User: The target is an OmpR/PhoB-type domain-containing protein from Sodalis glossinidius: MQLIVLKKYIINDIIEFNADECVLVYIHTGDVTPLTLSTSRLLEYFVNSGGIILTRESLLENVWSKYGLTASGNNLNQYVSVLRRTLAGLGINNFIDTLPKVGFKLNPGVTITLPSDGEIAEHMPLVDHEKLSVVD

The starting design is a 92-residue minibinder: NREELEFVLSLFISFYQDFEAYESLEDFREDYGEEDFENAASILLSSSDEEVRRLGEELASRFPYERLKNVSKEELRAFLEKIIEILERKLQ

Predicted complex (target, then binder):
């Protein structure tokens, strides 16, 4: 039973996704692109999917409904489109495949790896980032 | 405003990537419902840029939700290529 897991992912060897911080880091420059909480949760769901088909219903449930948020199929389309364009701007094209009338899946050409095993956080809080953790 | 146009651009890029995978535009319409097209048209029509407003007028008149099922893929593809090219230019 492992205690601490950093939610960091390496996408196509060029982007580090930090799900806890809701950021993308372009590895070559260190440039940070912030994500909204819902966009970050959407990306996290895809990167943990193992490439299986994610139905529109499962996406709405796992990104919004289980956190007490309401979303529609139009909201899903909006967030998928923003995620696609954000990743394309960072050099990741064709991240998500659409399966008509079913849902989406991670494109099989995308590689997801984990960073070094040496990155272990001393604290692993379960944090709801939609509350007071976002301050401008 | 810029954020709204970025959203519309992102949405139409997704339409462009996806619509060819559908057997019919009716099936595409079922996934990309009336609200997506109406919101996009409203944003375009509210722009201060005349060229962007003309795209909104074209979207609203040629591709309203109830007519989309009767539009050929070729007509939709041409419009999507046009709107993406124009919006990318405006947002550069």
């Amino acid at each position: 039973m492992q205690l601490i897991v950093l939610k960091k992912y390496i996408i196509n060897d060029i982007i580090e996704f930090n799900a806890d911080e809701c950021v993308l880091v372009y590895i070559h420059t260190g440039d940070v692109t912030p994500l909204t909480l819902s966009t970050s949760r959407l990306l996290e769901y895809f990167v943990n999917s193992g490439g299986i088909i994610l139905t529109r219903e499962s996406l709405l449930e796992n990104v919004w409904s289980k956190y007490g948020l309401t979303a529609s199929g139009n909201n899903l389309n909006q967030y998928v489109s923003v995620l696609r364009r954000t990743l394309a701007g960072l050099g990741i094209n064709n991240f998500i495949d659409t399966l008509p009338k079913v849902g989406f899946k991670l494109n099989p050409g995308v590689t997801i790896t984990l960073p070094s095993d040496g990155e272990i956080a001393e604290h692993m809080p379960l944090v709801d980032h939609e509350k007071l953790s976002v301050v401008d | 405003n810029r954020e709204e146009l970025e959203f519309v651009l992102s949405l139409f890029i997704s339409f462009y990537q996806d619509f060819e995978a559908y057997e019919s535009l009716e099936d595409f319409r079922e996934d990309y419902g009336e609200e997506d097209f109406e919101n996009a048209a409203s944003i375009l029509l509210s722009s201060s840029d005349e060229e962007v407003r003309r795209l909104g007028e074209e979207l609203a008149s040629r591709f309203p939700y109830e007519r989309l099922k009767n539009v050929s893929k070729e007509e939709l593809r041409a419009f999507l290529e046009k709107i993406i090219e124009i919006l990318e230019r405006k947002l550069q």

How does it sit on the target?

Reply: Along the binder's first helix, Glu6, Leu9 and Ser10 meet target Arg85, Ser10 and Ser14 lie against target Ser81, and Gln17 and Asp18 engage target Arg84. Binder Ala21 and Tyr22 cover target Pro100. Acidic side chains on the second helix pair with target Lys101 and Arg56, while the third helix reaches target Asn74 and Asn77. All structures and binding outcomes here are predictions, with no measurements behind them.

User: With the starting design as the reference, would Glu6Lys improve our hit?

Reply: No, it is a large predicted setback. Binder Glu6 forms a salt bridge with target Arg85, and the lysine variant has no reliable placement on the target. Turning attraction into repulsion is the likely cause.

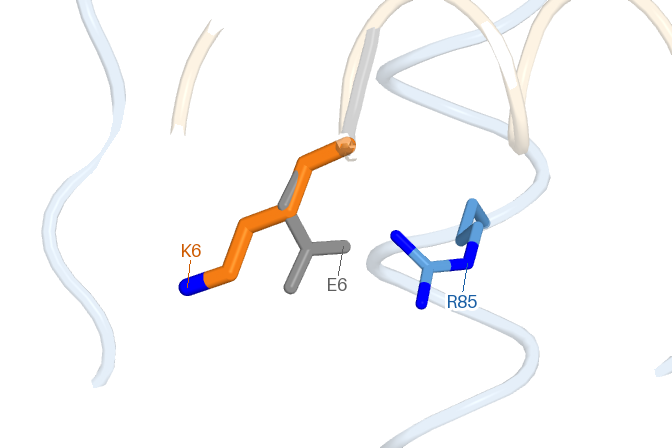
Glu6Lys overlaid on the earlier pose near target Arg85, with the old side chain gray, the new one orange and the target blue. The close-ups each come from a single predicted structure, whose polar contacts are dashed; the description keeps to bonds found in a majority of the models.

User: Will the target be bound less tightly after Tyr32Asn + Asp36Gln?

Reply: Yes, less tightly, by prediction. Binder position 32 trades an aromatic contact with target Asn77 for a hydrogen bond. Position 36 gives up its own bond to Asn77, reaching the target's Asn74 backbone and Gln78 instead. The new contacts may not repay the lost ring, but neither swap is isolated.

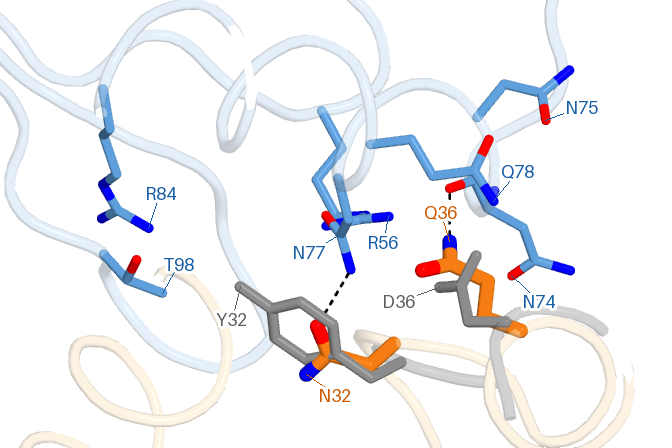
Tyr32Asn + Asp36Gln, with target residues including Asn74, Asn77 and Gln78.

User: Does Ala21Lys give the target a stronger partner than the reference?

Reply: Yes, a much stronger predicted partner, and it becomes the reference. At the end of the first helix, lysine keeps alanine's contact with target Pro100, while binder Leu11 and Asp36 settle against target Asn77. Lys21 also sits near the like charge of target Arg84, so the contacts do not fully explain so large a gain.

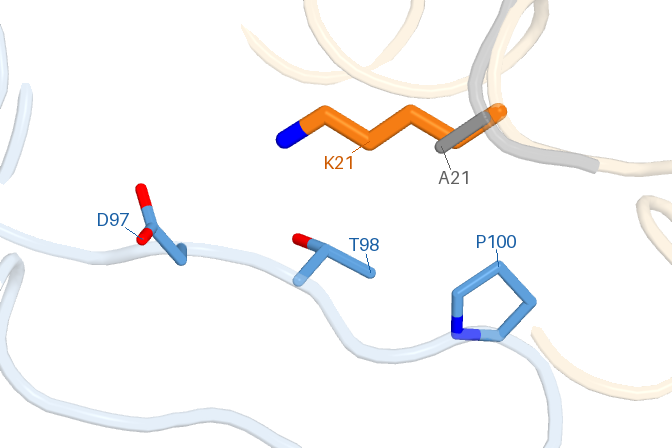
Ala21Lys beside target Asp97, Thr98 and Pro100.

User: Does Ser10Lys + Asp18Leu outperform the new reference?

Reply: No, it is predicted to underperform badly, with no dependable pose. Binder Ser10 fits against target Ser81, Val82 and Arg85, where lysine may be too long and too positive. Leucine cannot reproduce Asp18's salt bridge to target Arg84 or hydrogen bond to target Thr98. Either swap could be responsible.

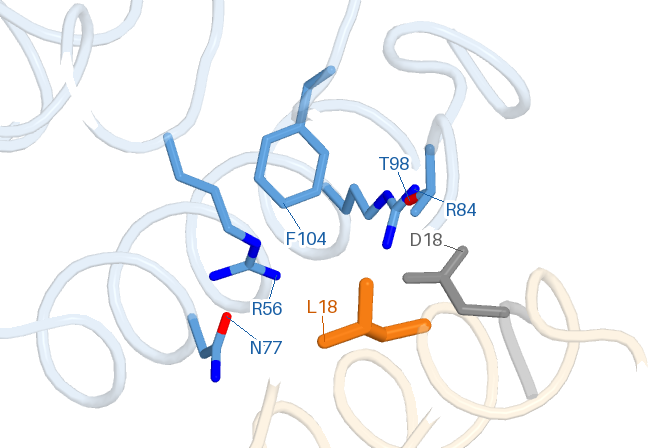
Asp18Leu overlaid on the earlier pose, with target residues including Arg84 and Thr98.

User: Would Asp27Gln disrupt binding?

Reply: No, modelled binding looks undisturbed, and the reference stays. This second-helix position loses its salt bridge to target Lys101 but still rests against it. Binder Glu30 and Asp31 gain contact with that lysine, which may compensate.

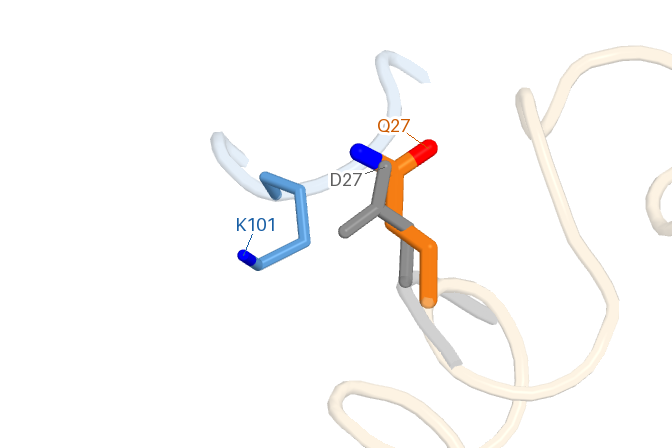
Asp27Gln beside target Lys101.

User: Would moving to Ser47Ala improve our hit?

Reply: No, it is computed to be a lateral change and is not kept. Neither side chain at this binder loop position makes lasting contact with the target, so the hydroxyl seems dispensable.

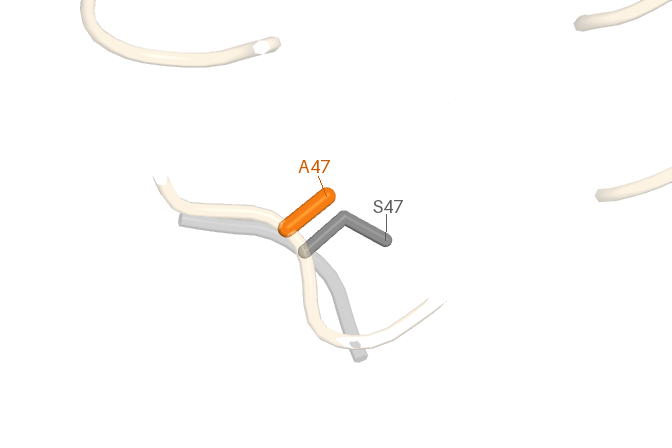
Ser47Ala, with no target residue near enough to draw.

User: Will the target be held less tightly after Gln17Ser?

Reply: Yes, the predicted hold is looser. Gln17, on the first helix, only grazes target Arg84 in the reference, and the shorter serine makes no steady contact. Binder Leu11 also leaves target Asn77, suggesting that glutamine's reach helps seat the helix.

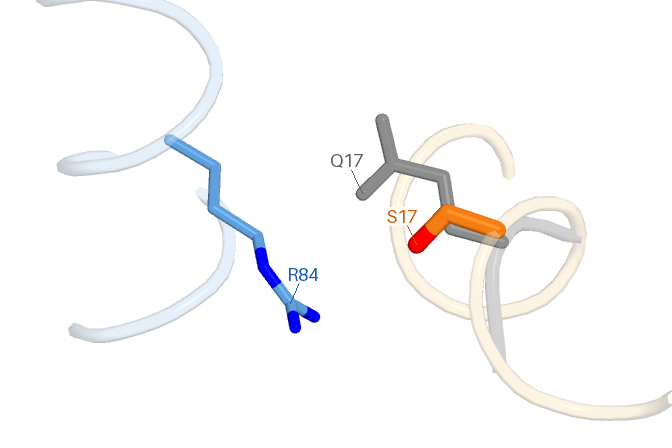
Gln17Ser near target Arg84.

User: Could you check whether Lys21Arg + Tyr22Ala makes a stronger partner?

Reply: It makes a far weaker one in the prediction, without a trustworthy pose. Both original binder residues lean on target Pro100. Arginine keeps the charge but changes shape, while alanine removes an aromatic ring well suited to lying against proline. This round cannot separate those effects.

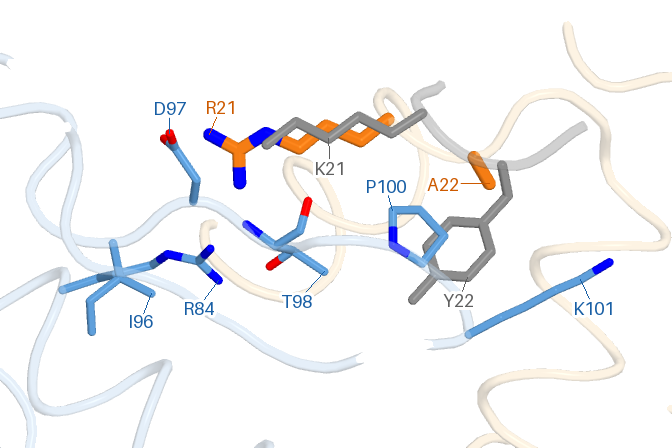
Lys21Arg + Tyr22Ala, with target residues including Arg84, Thr98 and Pro100.

User: Does Leu11Asn + Ser14Trp outperform the reference at binding?

Reply: No, it is expected to underperform by a wide margin. Binder Leu11 touches target Asn77, while Ser14 sits against target Ser81 and hydrogen-bonds to target Arg84. After the swaps the pose shifts: Asn11 meets target Arg85, and Trp14 keeps serine's neighbours without the hydrogen bond. Binder Leu9 and Ser10 lose contacts too, perhaps because the bulky ring displaces the first helix.

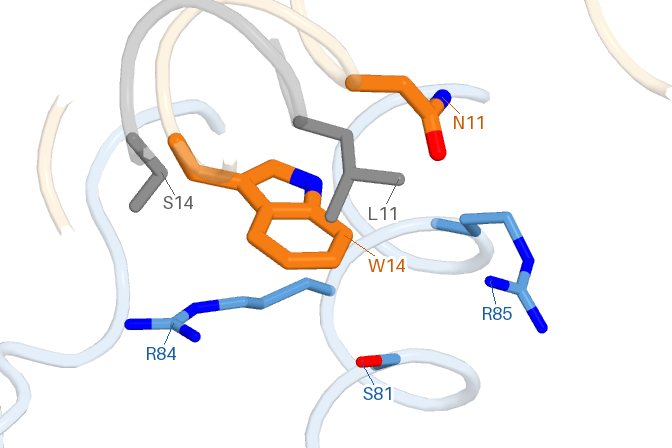
Leu11Asn + Ser14Trp near target Ser81, Arg84 and Arg85, with the old binder overlaid on the new pose.

User: Would Leu9Val + Leu11Arg disrupt binding?

Reply: Yes, predicted binding is severely disrupted. The shorter Val9 loses leucine's contact with target Arg85, and Arg11 leaves target Asn77 and merely brushes target Ser81. Binder Ser10 and Ser14 also lose contacts. Lost hydrophobic surface and added positive charge near the target's arginines could both contribute.

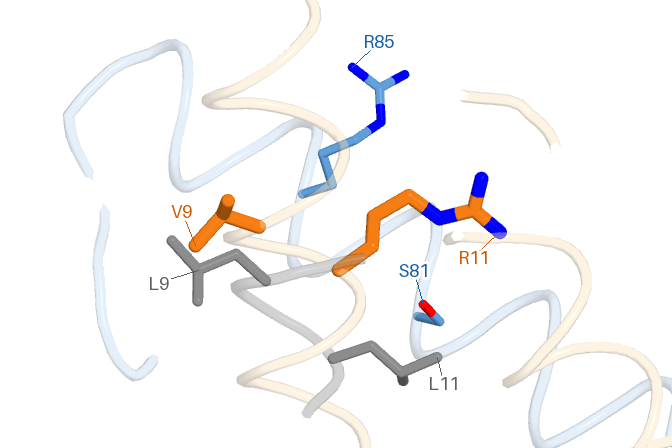
Leu9Val + Leu11Arg near target Ser81 and Arg85, with the old binder overlaid on the new pose.

User: Would Ser10Ala + Ile13Glu improve our hit?

Reply: Yes, it is a predicted improvement, and both swaps join the reference. Binder Ala10 keeps serine's fit against target Ser81, Val82 and Arg85. Where Ile13 hardly reaches that arginine, Glu13 lies along it and forms a salt bridge. Binder Ser14 gains a hydrogen bond to target Ser81, and Gln17 one to the target's Ile96 backbone. The new charge pair plausibly helps, though its share is not isolated.

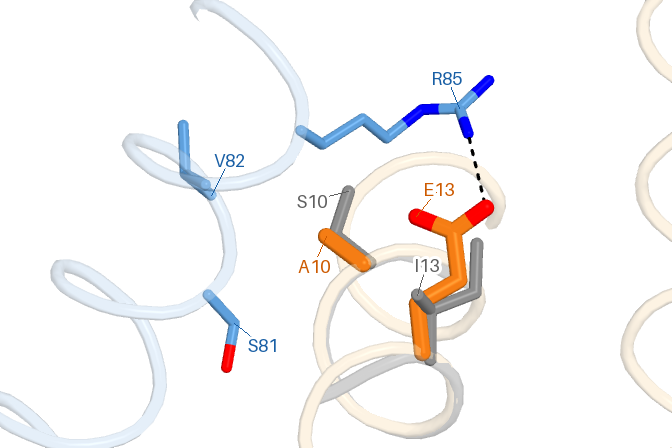
Ser10Ala + Ile13Glu beside target Ser81, Val82 and Arg85.

User: Will the target be bound less tightly after Ala10Phe + Asp36Asn?

Reply: Yes, far less tightly, as modelled. Phe10 touches target Arg85 but loses alanine's contacts with target Ser81 and Val82, and binder Leu9 and Ser14 lose interactions nearby. On the third helix, Asn36 bonds to target Gln78 in place of Asn77. The ring may be too large for its site, although both swaps alter the interface.

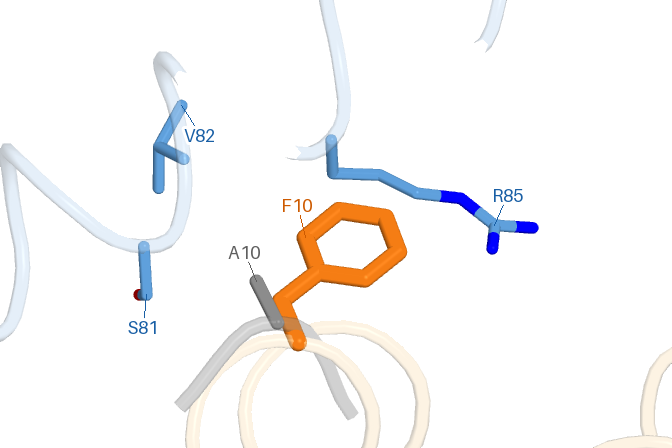
Ala10Phe beside target Ser81, Val82 and Arg85.

User: Does Asp18Thr + Gly33Thr give the target a stronger partner?

Reply: No, a much weaker one is predicted. Binder Thr18 hydrogen-bonds to target Arg84 and touches target Thr98, but lacks aspartate's salt bridge and its bond to Thr98. Binder Glu13 also loses its bridge to target Arg85. Position 33 has no steady target contact either way, though replacing a loop glycine could strain the binder.

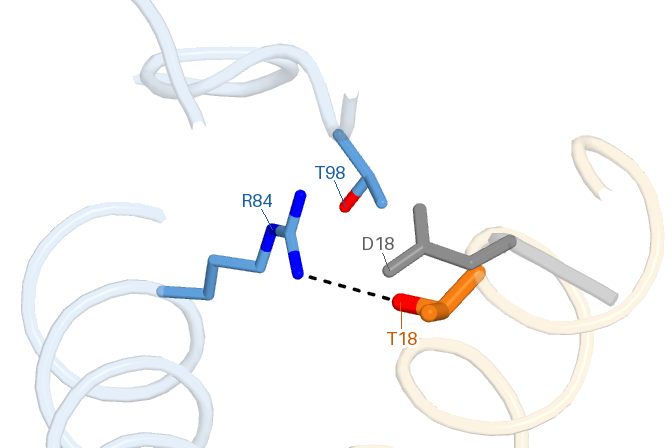
Asp18Thr beside target Arg84 and Thr98.

User: Does Glu13Lys + Glu88Lys outperform the reference?

Reply: No, its computed binding falls far short. Binder Glu13 pairs with target Arg85, and binder Glu88, on the fifth helix, skims the same residue. Neither lysine keeps a steady contact, probably reflecting charge repulsion. More distant contacts with target Arg56 and Asn74 also disappear.

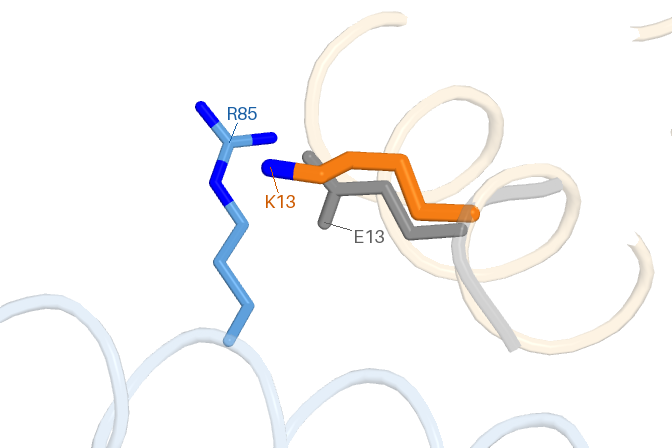
Glu13Lys near target Arg85.

User: Would Asp36Asn + Lys69Ala disrupt binding?

Reply: No, it enhances predicted binding and becomes the reference. Binder Asn36 exchanges aspartate's hydrogen bond to target Asn77 for bonds to the target's Asn74 backbone and Gln78, which suits an amide's ability to donate hydrogens. Binder Glu6 gains a salt bridge to target Arg85, and Asp31 takes over from Asp27 in bridging to target Lys101. Binder loop position 69 makes no lasting contact before or after, but removing its positive charge might also help.

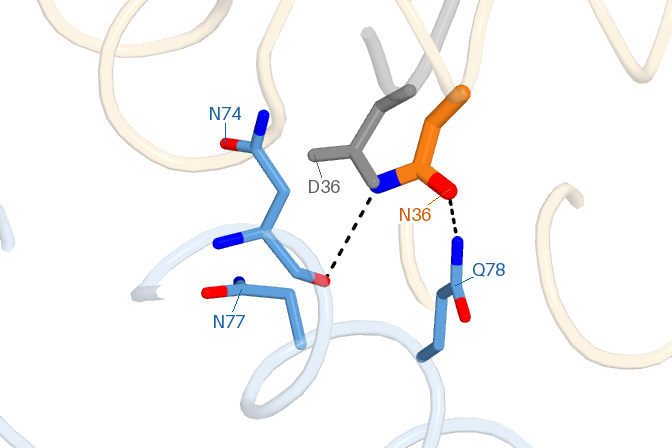
Asp36Asn beside target Asn74, Asn77 and Gln78.

User: Would replacing that reference with Asp31Trp + Asn36His improve our hit?

Reply: No, the prediction is a setback. On the second helix, Trp31 adds contacts with target Asn77, Val102 and Gly103, but the salt bridges from binder Asp31 and Glu30 to target Lys101 vanish. His36 keeps the bond to the target's Asn74 backbone and loses the one to Gln78. The extra surface apparently does not offset the polar losses.

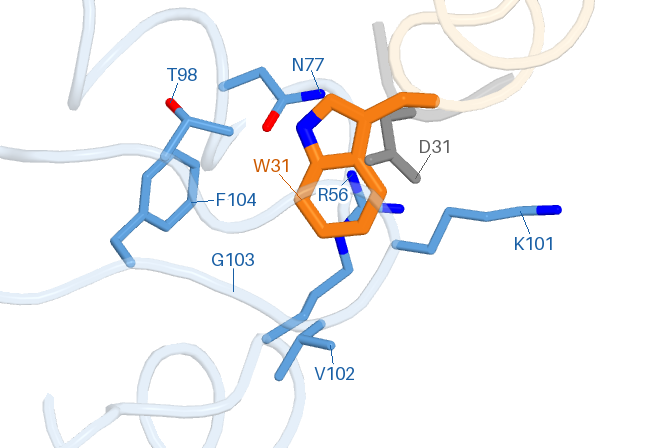
Asp31Trp, with target residues including Arg56, Asn77, Lys101, Val102 and Gly103.

User: Which design comes out best overall?

Reply: The one carrying Ser10Ala + Ile13Glu + Ala21Lys + Asp36Asn + Lys69Ala. It has a confidently modelled interface and is predicted to bind far better than the start.

Its sequence is: NREELEFVLALFESFYQDFEKYESLEDFREDYGEENFENAASILLSSSDEEVRRLGEELASRFPYERLANVSKEELRAFLEKIIEILERKLQ

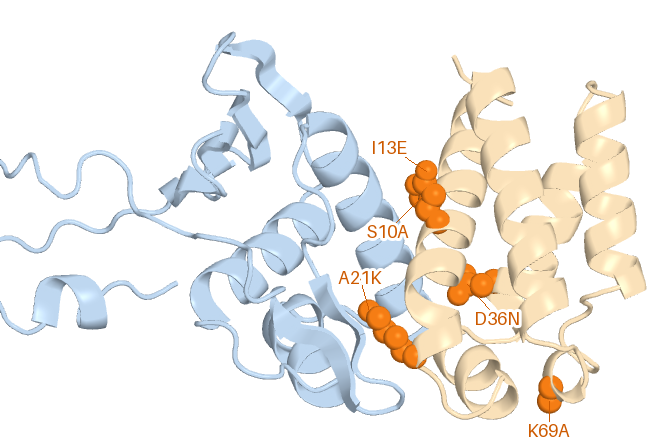
The final complex, with the target pale blue, the binder pale orange and side chains that differ from the start as orange spheres.

User: What does this target want from a binder?

Reply: The predictions favor acidic side chains facing its positive ones: binder Glu6 and Glu13 at target Arg85, Asp18 at target Arg84, and Glu30 and Asp31 at target Lys101. The charge on binder Asp27 appears optional.

Along the binder's first helix, they favor small residues at 10 and 14 against target Ser81, leucines at 9 and 11, and glutamine's reach at 17. Lys21 beside target Pro100 is the one gain traced to a single swap, and neighbouring Tyr22 looks worth keeping. On the third helix, Asn36 facing target Asn74 and Gln78 is favored when paired with binder Ala69.

They argue against lysine at binder position 6 and serine at 17. On the less direct evidence of paired swaps, they also discourage positive charges at 10, 11 and 13, bulky rings at 10 and 14, and giving up the salt bridges at 18 or 31, even for a broader contact.